User: The target is a bacterial ribosomal subunit interface protein: MQVQFNTDESVEGHEAMSQHAEEVVQRVLGRFGEQITRVEIHVSDVNGNKPGDNDKRCLMEARLAGRQPIAVTELAGSVHQAIDGAAQKLKRSVDSTLAKLADRRTPVSMPEDLPESPAD

The starting nanobody, numbered sequentially along its chain, is: QVQLVESGGGLVQAGGSLRLSCAASGFTVRDEYMGWYRQAPGKQRELVAAITKGGGIVYADFVEGRFTISRGNAKNTVYLQMNSLSVEDTAVYYCATHLTLRPDLYRTYWGQGTQVTVSS

Computed backbone of the complex, before any changes:
């Protein structure tokens, strides 16, 4: 599972945030390592208004092998919180998507012998 | 030179529809993050819809299925189809992109915005 971390010019501390983002993705999404080929992360400051305190946005996208990607966004008061929240949202969306696919594609577990096969 | 030019805004009755366009120059919309944002007076600029570089699509919760983002790659343009508009949708709508300056760093470019006004 490849992780790409990107920030807007307005966001400071890129190296520390990149390391944190990778650690969070590995911890939260690592169990999907066979299904997720890439996680792409975009962190930016949104233009806040005078009363706004939640001014960090994290957009996080999971590229699933052979399927449409799943993307989420999280707004928070800090980059750390935005990354953590986005990862949890993404985990829930991936879980839901993969569960639905597994239900529709669950193979018949019976042996593929002829119908007259003796029971052992 | 990177430019984003929004159009298609205007005055519309509640329940009506508008189609916003964002014509891009200096880069190819097919390959880049493209987003629509809006800002009402005294409020924080907020995401409406985005298409990621990987083709993932994100909508804000308040969109509630009423808006559709799409790319017109032949015209190097991104669209926002807005249906079932209400007075709460009144805002300046902005197009934005994230272009890579160097590895792991991007710059966000904004258009000048187009006014959408929904009357009751």
């Amino acid at each position: 599972m490849q992780v790409q971390f990107n920030t807007d010019e307005s966001v400071e501390g890129h190296e520390a945030m990149s390391q944190h983002a990778e650690e969070v993705v590995q911890r939260v999404l690592g169990r999907f390592g066979e299904q997720i080929t890439r996680v792409e992360i975009h962190v930016s400051d949104v233009n806040g208004n005078k009363p706004g305190d939640n001014d960090k946005r994290c957009l996080m996208e999971a590229r699933l092998a052979g399927r449409q990607p799943i993307a989420v966004t999280e707004l928070a008061g800090s980059v750390h919180q935005a990354i953590d929240g986005a990862a949890q949202k993404l985990k829930r969306s991936v879980d839901s998507t993969l569960a639905k696919l597994a239900d529709r594609r669950t193979p018949v577990s019976m042996p593929e012998d002829l119908p007259e096969s003796p029971a052992d | 030179q990177v430019q984003l030019v929004e159009s298609g805004g205007g005055l519309v009755q509640a329940g009506g529809s508008l189609r916003l366009s964002c014509a891009a120059s200096g880069f190819t919309v097919r390959d880049e993050y493209m987003g629509w944002y809006r800002q009402a007076p005294g409020k924080q600029r907020e995401l409406v819809a985005a298409i990621t570089k990987g083709g993932g699509i994100v909508y804000a919760d308040f969109v509630e299925g009423r808006f559709t983002i799409s790319r017109g790659n032949a015209k190097n343009t991104v669209y926002l189809q807005m249906n079932s508009l209400s007075v709460e949708d009144t805002a300046v709508y902005y197009c934005a992109t994230h272009l890579t300056l160097r590895p792991d760093l991007y710059r966000t470019y904004w258009g000048q915005g187009t006014q959408v006004t929904v009357s009751s």

How does it sit?

Reply: All structures and mutation effects here are inferred from computer predictions, not measured. The binder's CDR3 runs along target residues N6 to E9. Its D104 and Y106 pair backbones with target T7, and its R107 forms a salt bridge with target E9. Binder Y33, L47, T52 and V58 cover the target strands carrying L59, E61, A71 and T73.

User: Each variant is compared with the best design so far, the parent. Binder L101 and L105 both touch target E9. How does predicted affinity change with L101I+L105G?

Reply: It holds about steady, so the parent stays. I101 keeps the contact, while G105 only grazes target N6 and T7. The leucine at 105 seems dispensable.

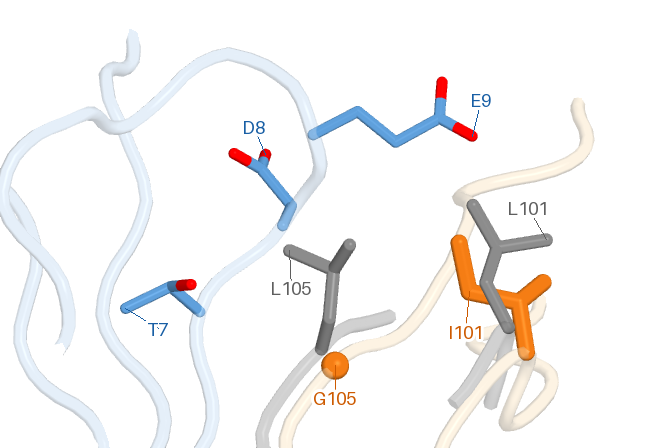
L101I+L105G near target T7, D8 and E9, with old side chains gray, new ones orange and target residues blue. These views use one predicted model apiece and draw its polar contacts as dashes; the description keeps to bonds found in a majority of the models.

User: Binder Y106 hydrogen-bonds to the target's V43 backbone, and R107 pairs with target E9. Is Y106F+R107S an upgrade or a downgrade?

Reply: Neither; a predicted sideways move. The V43 bond, the salt bridge and a backbone bond to E9 go, but F106 still lies against target N6, T7, D8 and H42. The ring may matter more than those bonds.

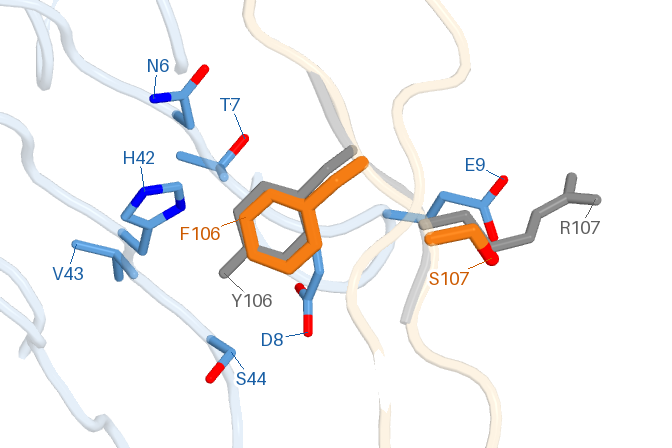
Y106F+R107S beside target N6 to E9 and H42 to S44.

User: Binder L105 and R107 both contact target E9. Is the design improved by L105N+R107Y?

Reply: It appears not; predicted binding worsens sharply. No reliable pose emerges, so contacts cannot explain why.

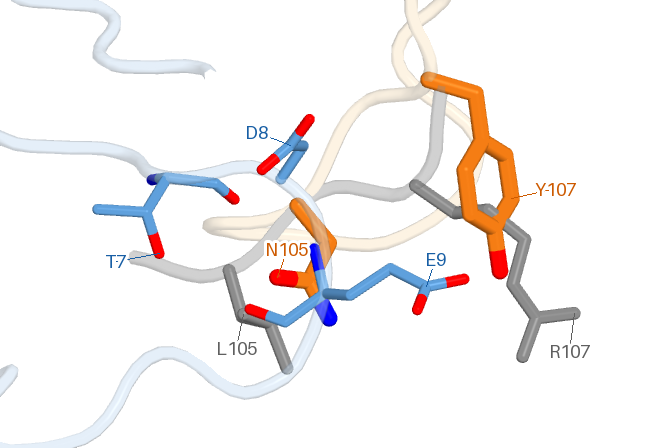
L105N+R107Y near target T7, D8 and E9.

User: Binder K53 and H98 have no consistent target contact. Is K53N+H98Y better, worse or a tie?

Reply: Predicted to be much worse. The binder's placement becomes uncertain, and neither mutation can be singled out.

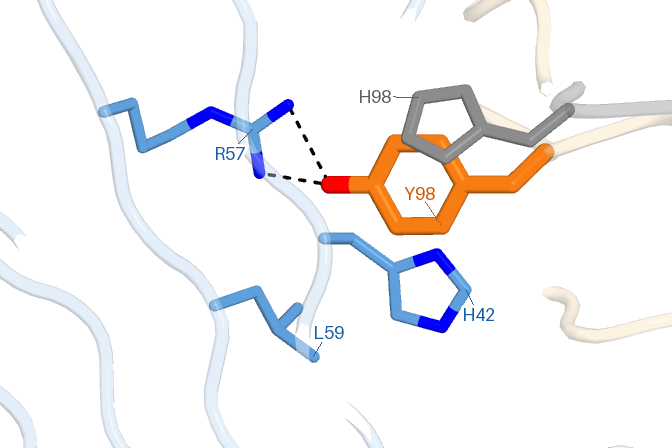
H98Y near target H42, R57 and L59.

User: Binder T52 touches target L59 and hydrogen-bonds to E61, while binder G55 grazes target E61 and P69. Does T52K+G55H bind less well than the parent, or at least as well?

Reply: Far less well in the prediction, with no settled pose. Larger side chains may crowd CDR2 against the target.

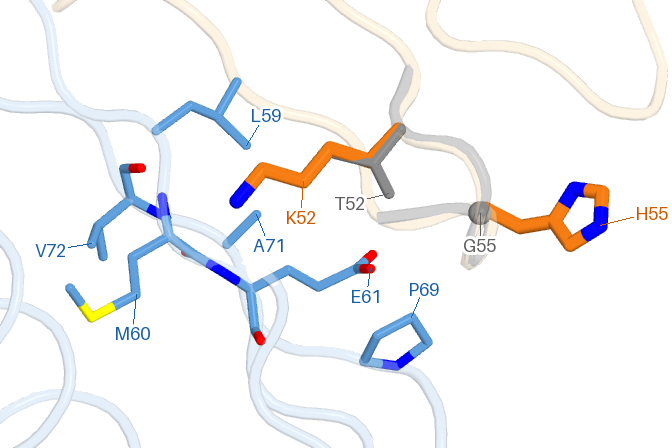
T52K+G55H laid onto the parent's pose, near target L59, E61 and P69.

User: Binder Y106 rests on target N6 to D8 and H42, and binder T108 hydrogen-bonds to D8. What does Y106H+T108G do to predicted affinity?

Reply: It falls steeply, and no dependable pose remains. The smaller, more polar histidine may replace the tyrosine ring poorly, or glycine may loosen the loop.

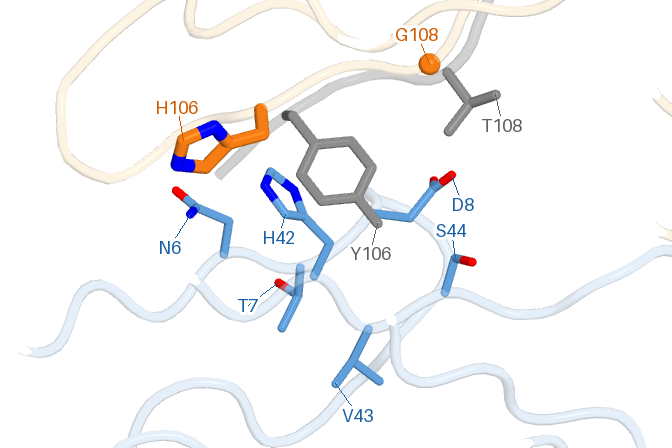
Y106H+T108G laid onto the parent's pose, near target N6, D8 and H42.

User: Binder T52 bonds to target E61, and binder G54 brushes target E61, R63 and P69. Is T52N+G54Q an upgrade or a downgrade?

Reply: A large predicted downgrade, without a clear pose. This turn may need compact residues.

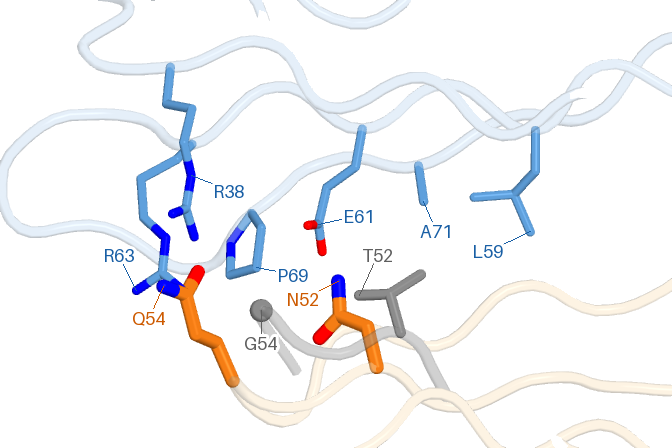
T52N+G54Q laid onto the parent's pose, near target L59, E61, R63 and P69.

User: Binder L101 touches target E9, and binder T108 bonds to target D8. Does L101I+T108V improve things?

Reply: It appears not; predicted binding hardly changes, and the start remains the parent. I101 still touches E9, while V108 lacks the hydroxyl to bond with D8. Binder T52 loses target L59, but binder H98 gains a hydrogen bond to target H42, perhaps compensating.

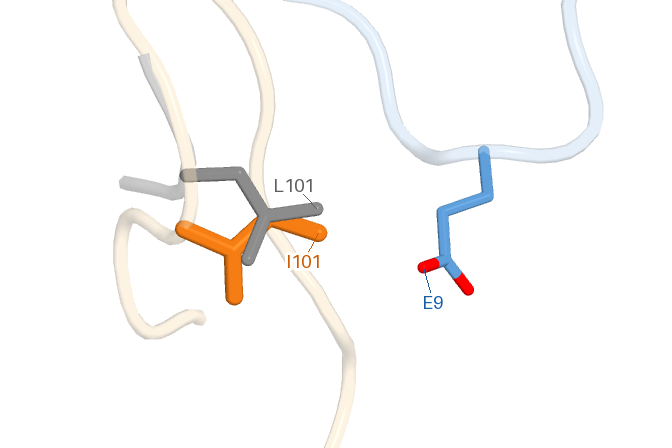
L101I beside target E9.

User: Binder T52 sits against target L59 and E61, and binder L101 against target E9. Is T52Y+L101N better, worse or a tie?

Reply: Much worse, as modelled, with no trustworthy pose. Tyrosine may be too bulky at 52, though L101N could contribute.

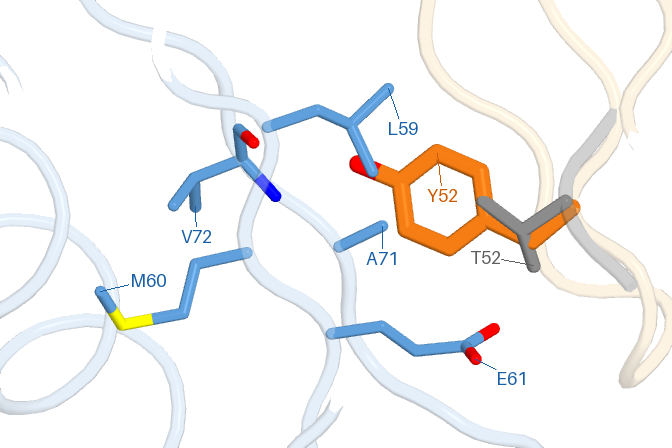
T52Y laid onto the parent's pose, near target L59, E61 and A71.

User: Binder L105 touches target E9, and binder Y106 bonds to target V43. Does L105N+Y106F bind less well than the parent, or at least as well?

Reply: It is predicted to bind better, and becomes the parent. N105 keeps the E9 contact and adds a hydrogen bond to the target's T7 backbone. F106 loses the V43 bond but retains the ring contacts. Binder H98 also bonds to target H42, and binder L47 reaches target R57. The added bonds may help, though neither mutation is tested alone.

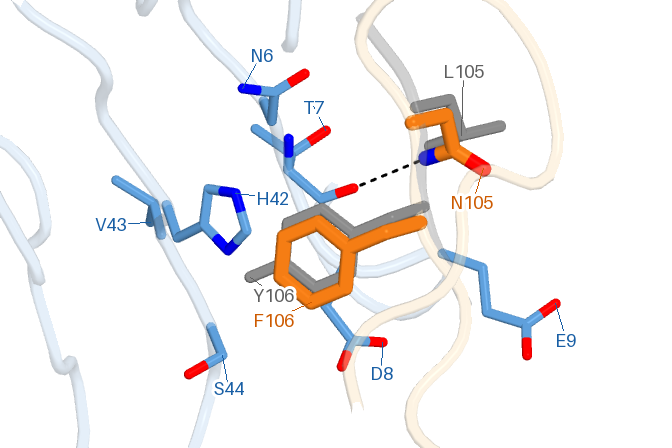
L105N+Y106F beside target N6 to E9 and H42 to S44.

User: Binder G56 bonds through its backbone to target E61, and binder H98 now bonds to target H42. How does predicted affinity respond to G56A+H98M?

Reply: It rises greatly, making this the parent. A56 trades the E61 bond for packing against target P69, I70 and A71, and M98 lies against H42 without a hydrogen bond. Binder F106 gains target V43, while binder L47 and V58 shed some contacts. Added nonpolar packing plausibly outweighs the losses, but the credit belongs to the pair.

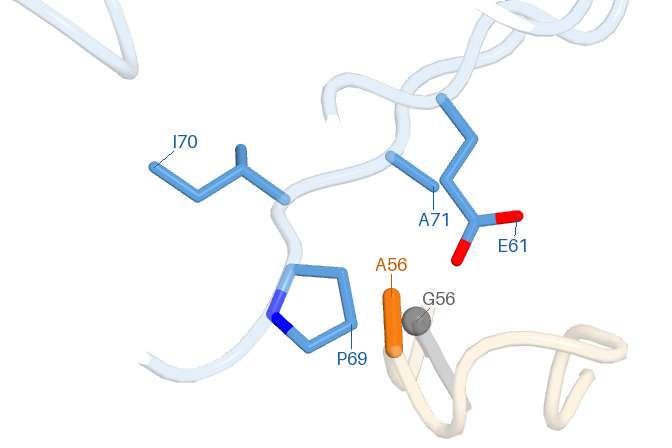
G56A near target E61, P69, I70 and A71.

User: In this parent, binder T52 and the G54 backbone both bond to target E61. Is T52H+G54E an upgrade or a downgrade?

Reply: A severe predicted downgrade, leaving the pose unresolved. Histidine may not fit, and a glutamate near E61 could be repelled.

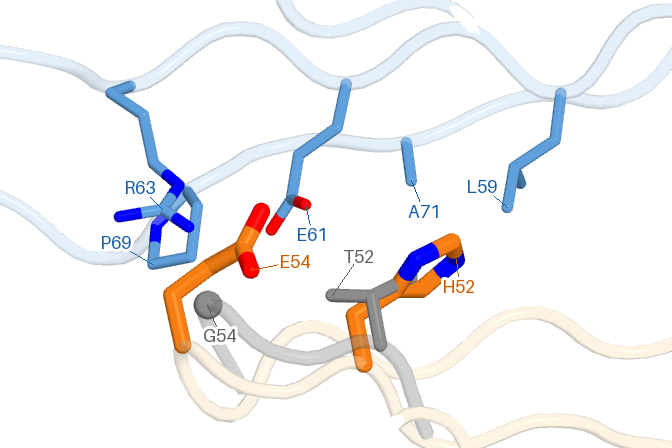
T52H+G54E laid onto the parent's pose, near target L59, E61 and R63.

User: Binder G54 bonds to target E61, and binder V58 touches target A71. Is the design improved by G54R+V58G?

Reply: It appears not; predicted binding is far weaker, with no reliable placement. Arginine could complement E61's charge, but replacing glycine may strain the turn, and removing valine probably costs packing.

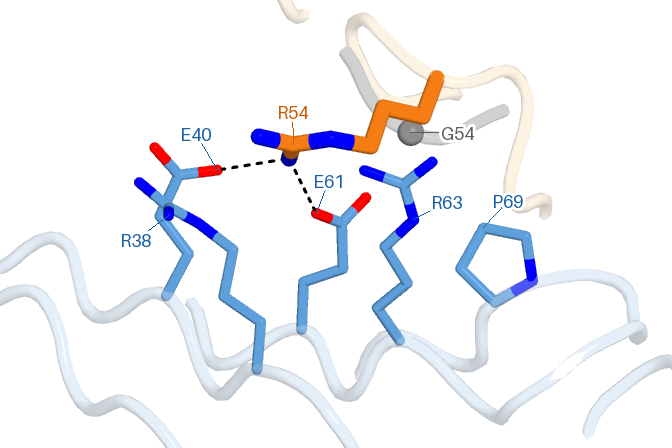
G54R near target E40, E61, R63 and P69.

User: Binder T52 bonds to target E61, and binder N105 to the target's T7 backbone. Is T52Q+N105E better, worse or a tie?

Reply: Far worse by prediction, and the pose is uncertain. Glutamine may be too long, while glutamate cannot donate a side-chain hydrogen bond and brings negative charge near target D8 and E9.

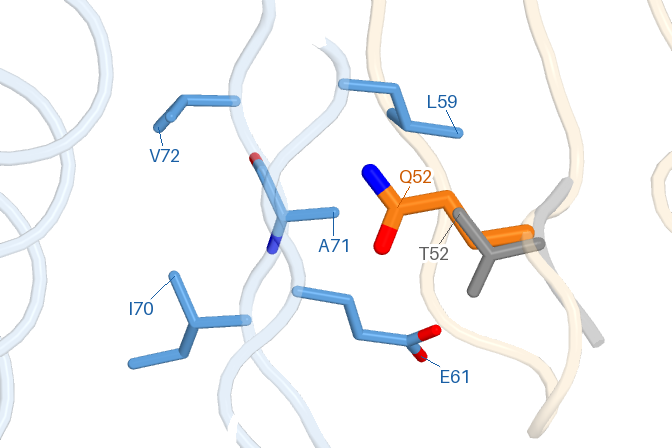
T52Q laid onto the parent's pose, near target L59, E61 and A71.

User: Binder G54 bonds to target E61, and binder M98 touches target H42. Does G54L+M98L bind less well than the parent, or at least as well?

Reply: It is predicted to bind far less well. L54 contacts target E61, R63 and P69 but loses the backbone bond, and L98 still touches H42. Elsewhere, binder Y37 gains a bond to target R57 and binder Q44 loses one to target N47. Glycine's backbone geometry may matter more than extra contact, although M98L may share the blame.

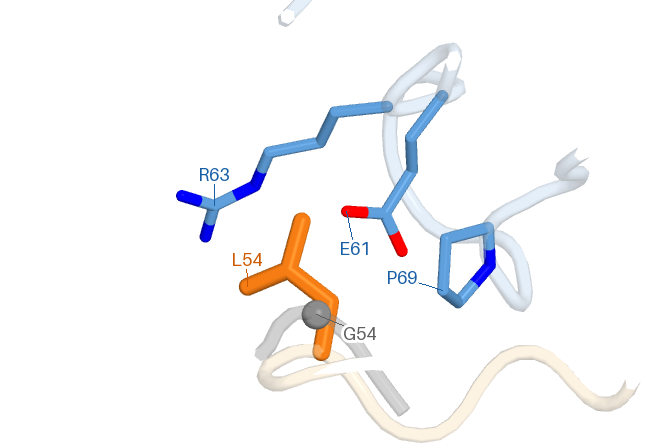
G54L beside target E61, R63 and P69.

User: Binder D104 rests on target H14 and bonds through its backbone to H14 and T7. Binder N105 also bonds to T7. What happens to predicted affinity with D104G+N105H?

Reply: It rises, and both mutations are kept. G104 retains both backbone bonds, while H105 gives up the T7 bond and takes over packing against H14. Binder T52 regains target L59. Glycine may make room for the two histidines to meet.

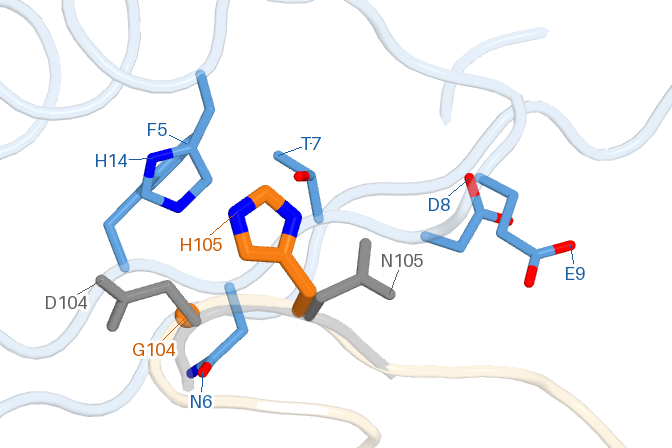
D104G+N105H near target F5 to E9 and H14.

User: Which design ranks best overall?

Reply: The one carrying G56A+H98M+D104G+L105H+Y106F relative to the start. Its predicted binding is far better, and its interface is confidently modelled.

Its sequence is: QVQLVESGGGLVQAGGSLRLSCAASGFTVRDEYMGWYRQAPGKQRELVAAITKGGAIVYADFVEGRFTISRGNAKNTVYLQMNSLSVEDTAVYYCATMLTLRPGHFRTYWGQGTQVTVSS

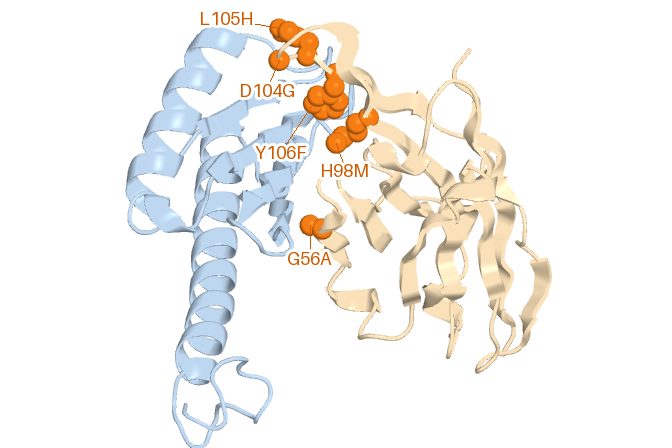
The whole final complex, target pale blue and binder pale orange, with side chains that differ from the start as orange spheres.

User: What does this target want from a binder?

Reply: The predictions favor two contact patches, though paired mutations leave individual roles tentative. In CDR3, they favor backbone pairing from 104 and 106 to target T7, with a phenyl ring at 106 against target N6 to D8, H42 and V43. Binder G104 with H105 suits target H14, and nonpolar M98 suits target H42. The side-chain bonds from binder 107 and 108 seem less essential.

In CDR2, they favor compact residues: T52 and G54 bonding to target E61, A56 against target P69 to A71, and V58 on A71. Binder Y33 and L47 flank these on target L59 and T73.

The predictions argue most consistently against enlarging binder 52 or 54, since every variant doing so fares far worse. Histidine at 106, glutamate at 105 and tyrosine at 98 or 107 are also suspect, each on the evidence of one paired variant.